# Reading a minibinder's interface with a ketosteroid isomerase-like protein

The target is a ketosteroid isomerase-like protein from Micrococcales, possibly a single domain of it: MSIRVGNWVDGYRRAWESNDPEDIRALFTDDAVYEYRPNDPEAERGIEAIVAGWLDSADSPGETTWEWHPLAEEGDVATIQGRTVYLDADGNPRATYDNLWVITFAPDGRARHFTEWYMEPGKD

The starting minibinder has 71 residues: MTEEEKERNYKALLKLAVAMFAFLKQFKGQSNYEEELDFADAWLENEFEKLGLEGKYSFEKIKEIALKKVS

A model of the two together, with the target as the first chain:
Amino acid sequence: MSIRVGNWVDGYRRAWESNDPEDIRALFTDDAVYEYRPNDPEAERGIEAIVAGWLDSADSPGETTWEWHPLAEEGDVATIQGRTVYLDADGNPRATYDNLWVITFAPDGRARHFTEWYMEPGKD
Amino acid sequence: MTEEEKERNYKALLKLAVAMFAFLKQFKGQSNYEEELDFADAWLENEFEKLGLEGKYSFEKIKEIALKKVS
């Protein structure tokens, strides 16, 4: 897995912890698309929509844990798999999501398209 | 688009399809599985068209190959 993927994911973790608009802006191109599932009809289009959507649904520091590992990279597209755990007030797991991230890079290392696909294992 | 560029785009799309179907396979039997499969299928078909792969390649063949790899 290239250093490009590691650097981008490190930046994402920083933005996730900080919820600083500048950290968020550093991840995406001005015309980027952020999806929450493949072909998302509610995709956020453009950096201002992405920043606004991120801040509107921002996680609190300490509310989540996240682990990941790389899967594949070909051309400008990388896939990684992760697991997000949401914690209750006592620090116990209350929800777990497996996720596949699909990152399409621009030449400068920002994402021009990002899909954060998540599924709750064992649901129903 | 050169033949080399088409081949790279084909390989990239196939790897992506395998990753997406492998991910989704773990949730087979959950109530939202078919809906998410439909979203993934539509997304991959849209990417196939955007990458200009029609003519030389077949989306149905890419999908067939990817599903076979994860079975």

The site spans several target strands and their neighboring loops. On the strands, Leu100, Val102, Trp117 and Met119 offer a largely nonpolar surface, with Leu71, Glu74 and Thr79 nearby. One target loop contributes Arg37, Pro38, Asn39 and Pro41, and another runs from Glu120 to Asp124. The binder meets this surface with two helices and the loop between them.

All structures here are computed, and every verdict on binding is a prediction drawn from them, not a measurement. Each design makes one mutation in the reference, which is the best design so far and begins as the starting sequence.

## 1. Position 27

What does tyrosine in place of Phe27 do in the binder's first helix? It is expected to hurt. The ring still rests on the target's Asp98, Met119 and Pro121, and adds a hydrogen bond to Asp98. The binder's Trp43 also gains one to the target's Glu35. However, the binder's Gln30 and Asn32 lose their respective contacts with the target's Lys123 and Met119, so accommodating the hydroxyl may cost more than the new bonds repay.

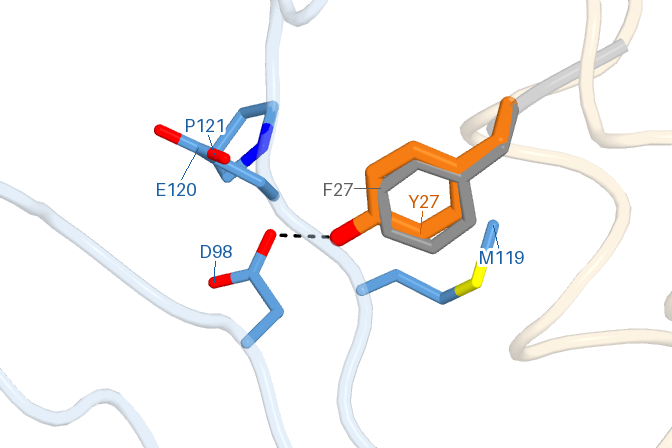
Tyrosine (orange) in place of Phe27 (gray) is shown with the target's Asp98, Met119 and Pro121 (blue). Only one of the repeated predictions is pictured each time, with dashes for its possible hydrogen bonds; the discussion ignores those that don't recur across predictions.

## 2. Position 26

How does glutamate in place of Gln26 fare, one residue earlier? By the model, this design is less likely to bind. Glutamine only grazes the target's Gln81 and Asp98, and glutamate makes no lasting contact. The binder's Asn32, Glu36 and Phe39 also lose packing. A negative charge near the target's Asp98 is a plausible cause.

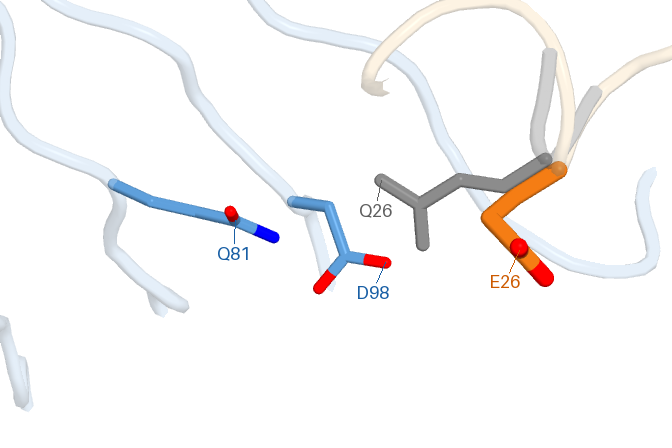
Glutamate in place of Gln26 is shown with the target's Gln81 and Asp98.

## 3. Position 32

What follows from tryptophan in place of Asn32, at the start of the second helix? Binding becomes far less likely, by the model. Tryptophan keeps the contact with the target's Met119, reaches Asp124 and hydrogen-bonds to the backbone of Lys123. The first helix gains contacts with the target's Leu71 and Gln81 but gives up others with Val102, Pro38 and Trp117. The bulky ring may shift the binder away from its central packing.

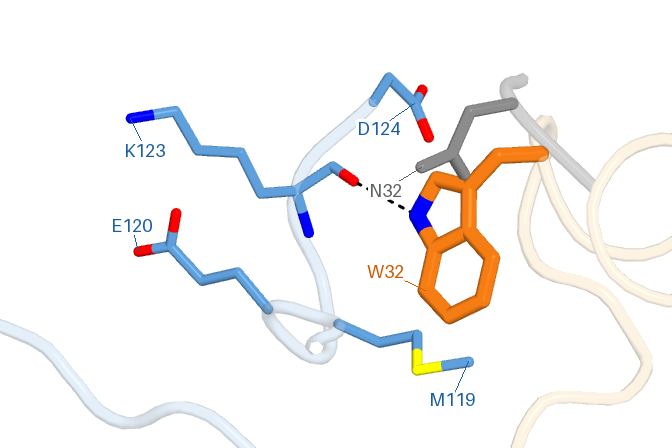
Tryptophan in place of Asn32 appears with the target's Met119, Lys123 and Asp124.

## 4. Position 36

What about phenylalanine in place of Glu36, a turn along the second helix? This mutation is expected to hurt badly. Glutamate forms a salt bridge with the target's Arg37, hydrogen-bonds to Trp117 and lies against Trp117 and Met119. Phenylalanine can supply neither polar interaction, which may be why the binder can no longer be placed reliably.

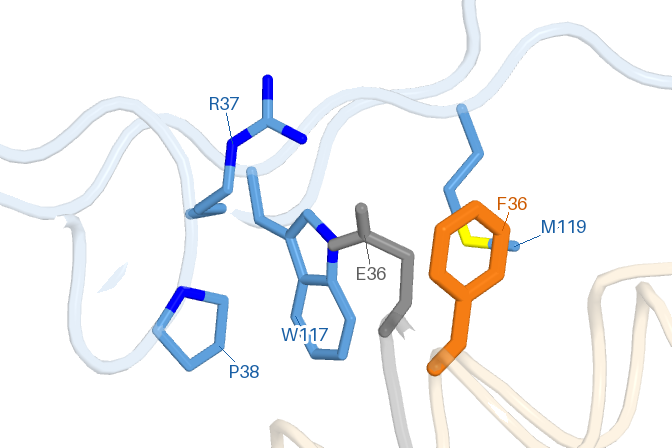
Phenylalanine in place of Glu36 is drawn with the target's Arg37, Pro38, Trp117 and Met119.

## 5. Position 19

What happens with asparagine in place of Ala19, in the first helix? The design is more likely to bind, by the model, and becomes the reference, so Asn19 is carried forward. Alanine touches the target's Thr79, whereas the longer asparagine leans on Leu71. Meanwhile, the binder's Gln30 lets go of the target's Lys123. Asparagine may fill this spot better, though the contacts do not clearly explain the gain.

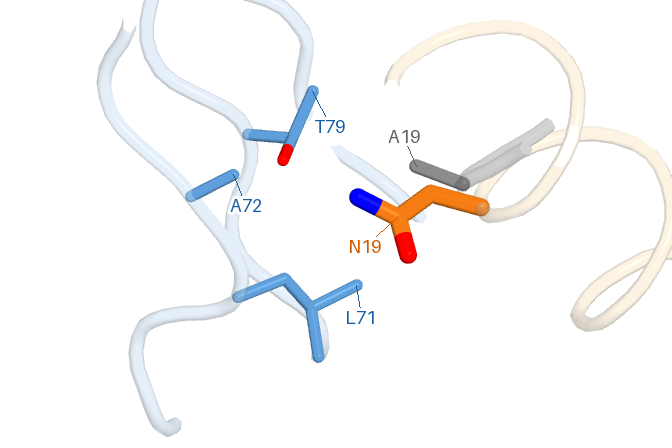
Asparagine in place of Ala19 is shown with the target's Leu71, Ala72 and Thr79.

## 6. Position 27

How does the first helix take valine in place of Phe27? It is expected to hurt greatly. Of the ring's target partners, Asp98, Met119 and Pro121, valine retains only Met119. The binder's loop loses hydrogen bonds to the target's Gly122 and Asp124, and the binder's Lys15 leaves the target's Ala72. A short, branched side chain probably cannot span this patch.

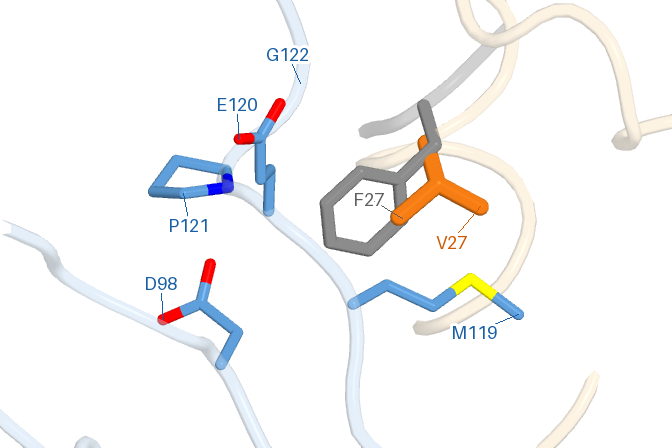
Valine in place of Phe27 appears with the target's Asp98, Met119, Pro121 and Gly122.

## 7. Position 36

What is the effect of aspartate in place of Glu36, in the second helix? The model makes this design far less likely to bind, and finds no dependable arrangement for the complex. Aspartate keeps the charge but is one methylene shorter. Glutamate's length therefore seems necessary to reach the target's Arg37 and Trp117 together.

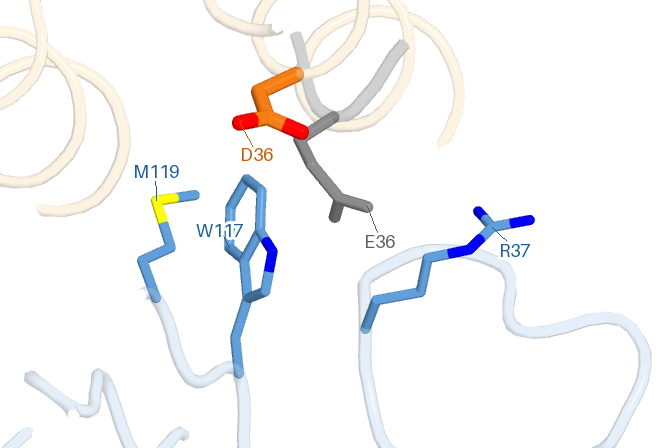
Aspartate in place of Glu36 is drawn with the target's Arg37, Trp117 and Met119.

## 8. Position 12

What comes of phenylalanine in place of Ala12, earlier in the first helix? The mutation is expected to hurt. Alanine touches the target's Glu74, and the ring extends this to Glu73 and Val77, but the binder's Leu16 parts from the target's Val102. Extra contact at this acidic edge appears to be a poor trade for nonpolar packing farther in.

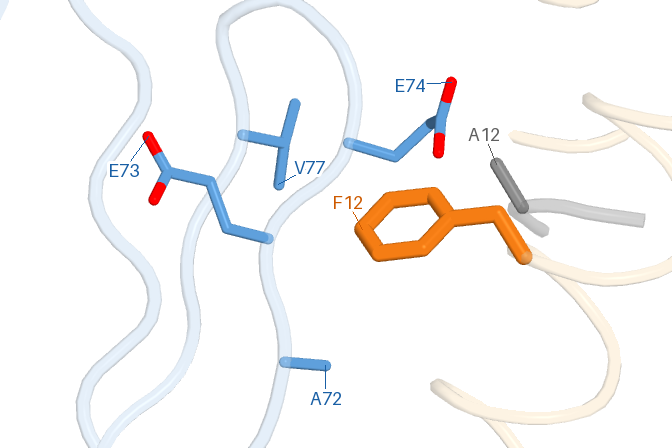
Phenylalanine in place of Ala12 is shown with the target's Glu73, Glu74 and Val77.

## 9. Position 20

How does valine in place of Met20 perform in the first helix? By the model, binding is much less likely. Methionine reaches the target's Pro38, Leu100 and Trp117, while valine reaches only Trp117. The binder's Leu16, Glu36 and Phe39 lose packing too, although its Asn19 and Trp43 gain contacts. The long, flexible methionine probably fills a space that valine leaves open.

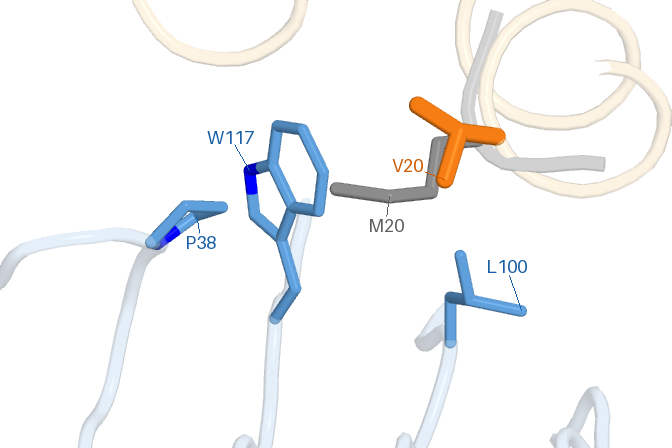
Valine in place of Met20 appears with the target's Pro38, Leu100 and Trp117.

## 10. Position 30

What does arginine in place of Gln30 do in the binder's loop? It is expected to hurt considerably. Glutamine hydrogen-bonds to the target's backbone at Glu120 and Gly122. Arginine bonds at Glu120 and Lys123 instead, and lies along Met119 and Lys123. The binder's Phe27 and Glu36 both lose packing, which suggests that the larger side chain unsettles its neighbors.

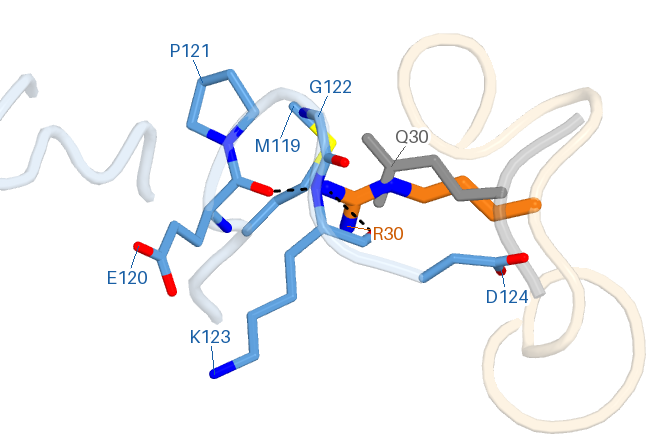
Arginine in place of Gln30 is drawn with target residues Met119 through Asp124.

## 11. Position 39

Where does aspartate in place of Phe39, in the second helix, leave the design? It is less likely to bind, by the model. The ring's packing against the target's Arg37 and Pro41 gives way to a salt bridge with Arg37, and the binder's Glu35 pairs with that arginine too. The binder's Phe27 and Glu36 lose some packing. The charge pairs apparently do not make up for the lost surface contact.

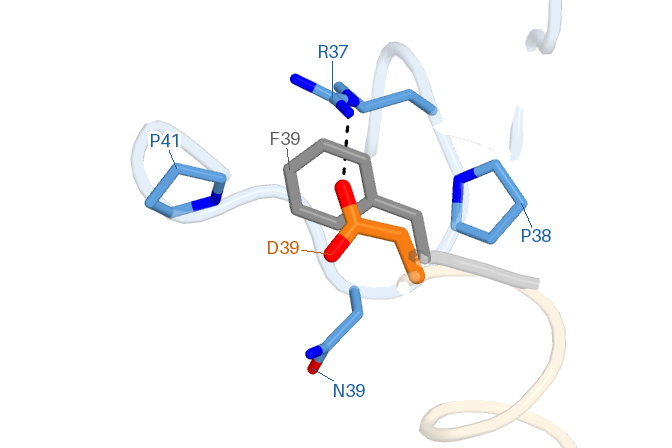
Aspartate in place of Phe39 is shown with the target's Arg37, Pro38, Asn39 and Pro41.

## 12. Position 39

And isoleucine in place of Phe39? This is expected to hurt severely. Isoleucine touches the target's Pro38 instead of Arg37 and Pro41, and the binder's Lys15, Glu36 and Trp43 lose packing. Nonpolar character alone seems insufficient here. Aspartate may do less harm because it still engages the target's Arg37.

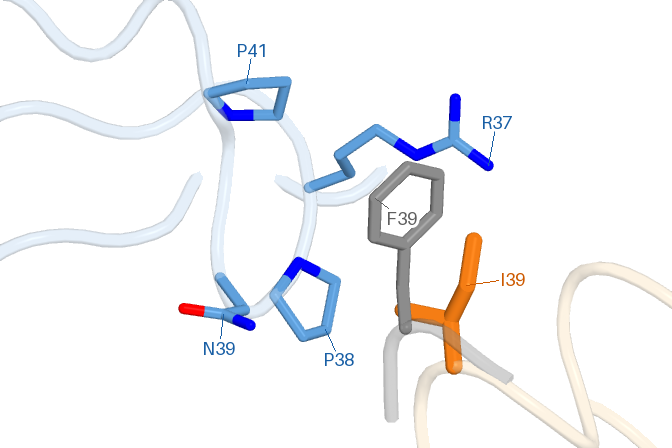
Isoleucine in place of Phe39 appears with the target's Arg37, Pro38, Asn39 and Pro41.

## 13. Position 23

What happens with threonine in place of Phe23, in the first helix? The design is far less likely to bind, by the model, and its position on the target becomes uncertain. Phenylalanine sits centrally, against the target's Asp98, Asn99, Leu100, Trp117 and Met119. Small, polar threonine presumably leaves much of that surface uncovered.

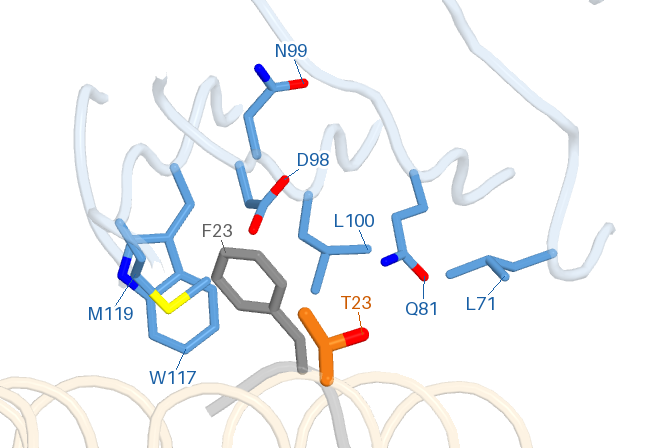
Threonine in place of Phe23 is drawn with the target's Asp98, Asn99, Leu100, Trp117 and Met119.

## 14. Position 36

How does the second helix take arginine in place of Glu36? The mutation is expected to hurt a great deal. Arginine still lies against the target's Trp117 and Met119, but loses the hydrogen bond to Trp117 and the salt bridge with Arg37, which it may now repel. The binder's Gln30 and Phe39 also lose contacts. Taken with phenylalanine and aspartate, this suggests that the position needs both negative charge and reach.

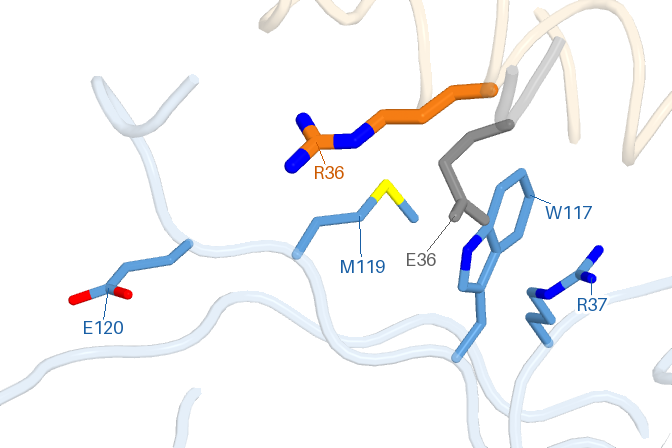
Arginine in place of Glu36 is shown with the target's Arg37, Trp117 and Met119.

## 15. Position 23

What follows from arginine in place of Phe23, back in the first helix? By the model, binding becomes much less likely, and no trustworthy placement emerges. Arginine could in principle pair with the target's Asp98, but its charged tip is probably ill suited to Leu100, Trp117 and Met119. As with threonine, losing the broad nonpolar ring seems to be the problem.

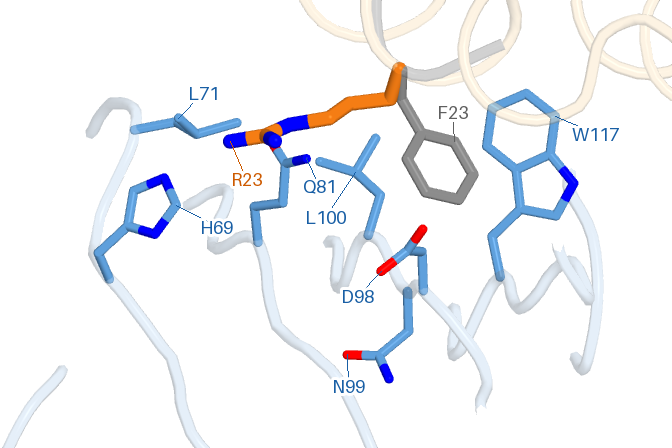
Arginine in place of Phe23 is laid onto the earlier design's pose, with the target's Asp98, Asn99, Leu100 and Trp117.

## 16. Position 27

What about isoleucine in place of Phe27, a turn farther along? It is expected to hurt sharply. Like valine, it keeps the target's Met119 but misses Asp98 and Pro121. The binder's Gln30 loses its hydrogen bond to the target's Glu120, while the binder's Asn19 gains one to the target's Thr79. A branched side chain apparently cannot replace the flat ring.

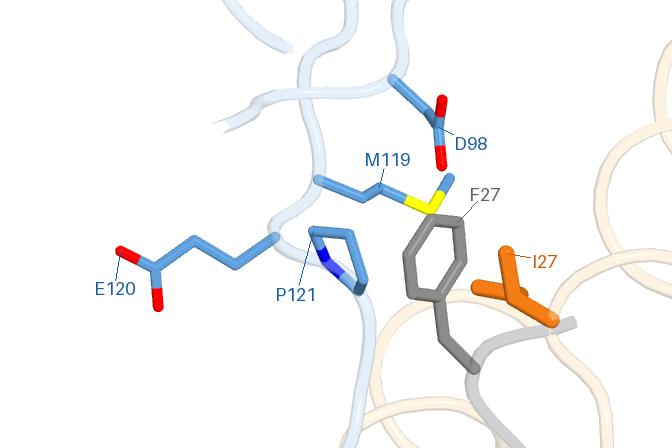
Isoleucine in place of Phe27 appears with the target's Asp98, Met119, Glu120 and Pro121.

## 17. Position 43

How does tyrosine in place of Trp43 fare in the second helix? It is expected to help, and this design becomes the reference. Tyrosine keeps the contacts with the target's Pro38 and Asn39 and gives up Val102. The smaller ring may sit more comfortably against the target's loop, but the contacts alone do not account for the improvement.

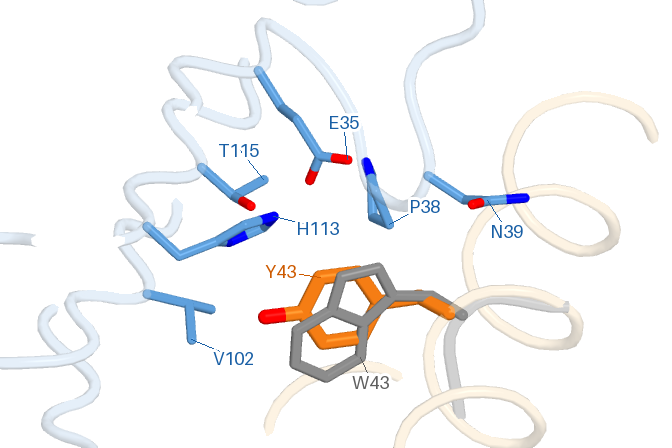
Tyrosine in place of Trp43 is drawn with the target's Pro38, Asn39, Val102 and His113.

## What this target asks of a binder

The best design overall carries asparagine in place of Ala19 and tyrosine in place of Trp43: MTEEEKERNYKALLKLAVNMFAFLKQFKGQSNYEEELDFADAYLENEFEKLGLEGKYSFEKIKEIALKKVS

By the model, it is far more likely to bind than the starting design, and its interface is predicted with confidence.

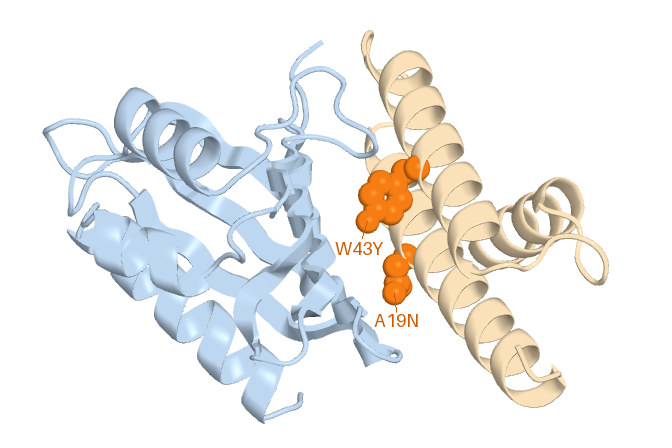
The whole final complex shows the target in pale blue and the binder in pale orange, with the binder's Asn19 and Tyr43 side chains as orange spheres.

The predictions favor a first helix that covers the target's Leu100, Trp117 and Met119 with large nonpolar side chains: methionine at binder position 20 and phenylalanine at 23 and 27. Beside them, asparagine is preferred to alanine at 19. In the binder's loop, glutamine at 30 suits the target's backbone at Glu120 and Gly122.

On the second helix, they favor glutamate at 36, whose charge and length appear to match the target's Arg37 and Trp117. Phenylalanine at 39 and tyrosine at 43 supply rings for the target's loop from Arg37 to Pro41.

The predictions disfavor short, branched replacements at binder positions 20, 23, 27 and 39, a hydroxyl on the ring at 27, bulky rings at 12 and 32, negative charge at 26 and 39, and arginine at 23, 30 and 36. They also caution against adding a hydrogen bond or salt bridge at the expense of the central packing.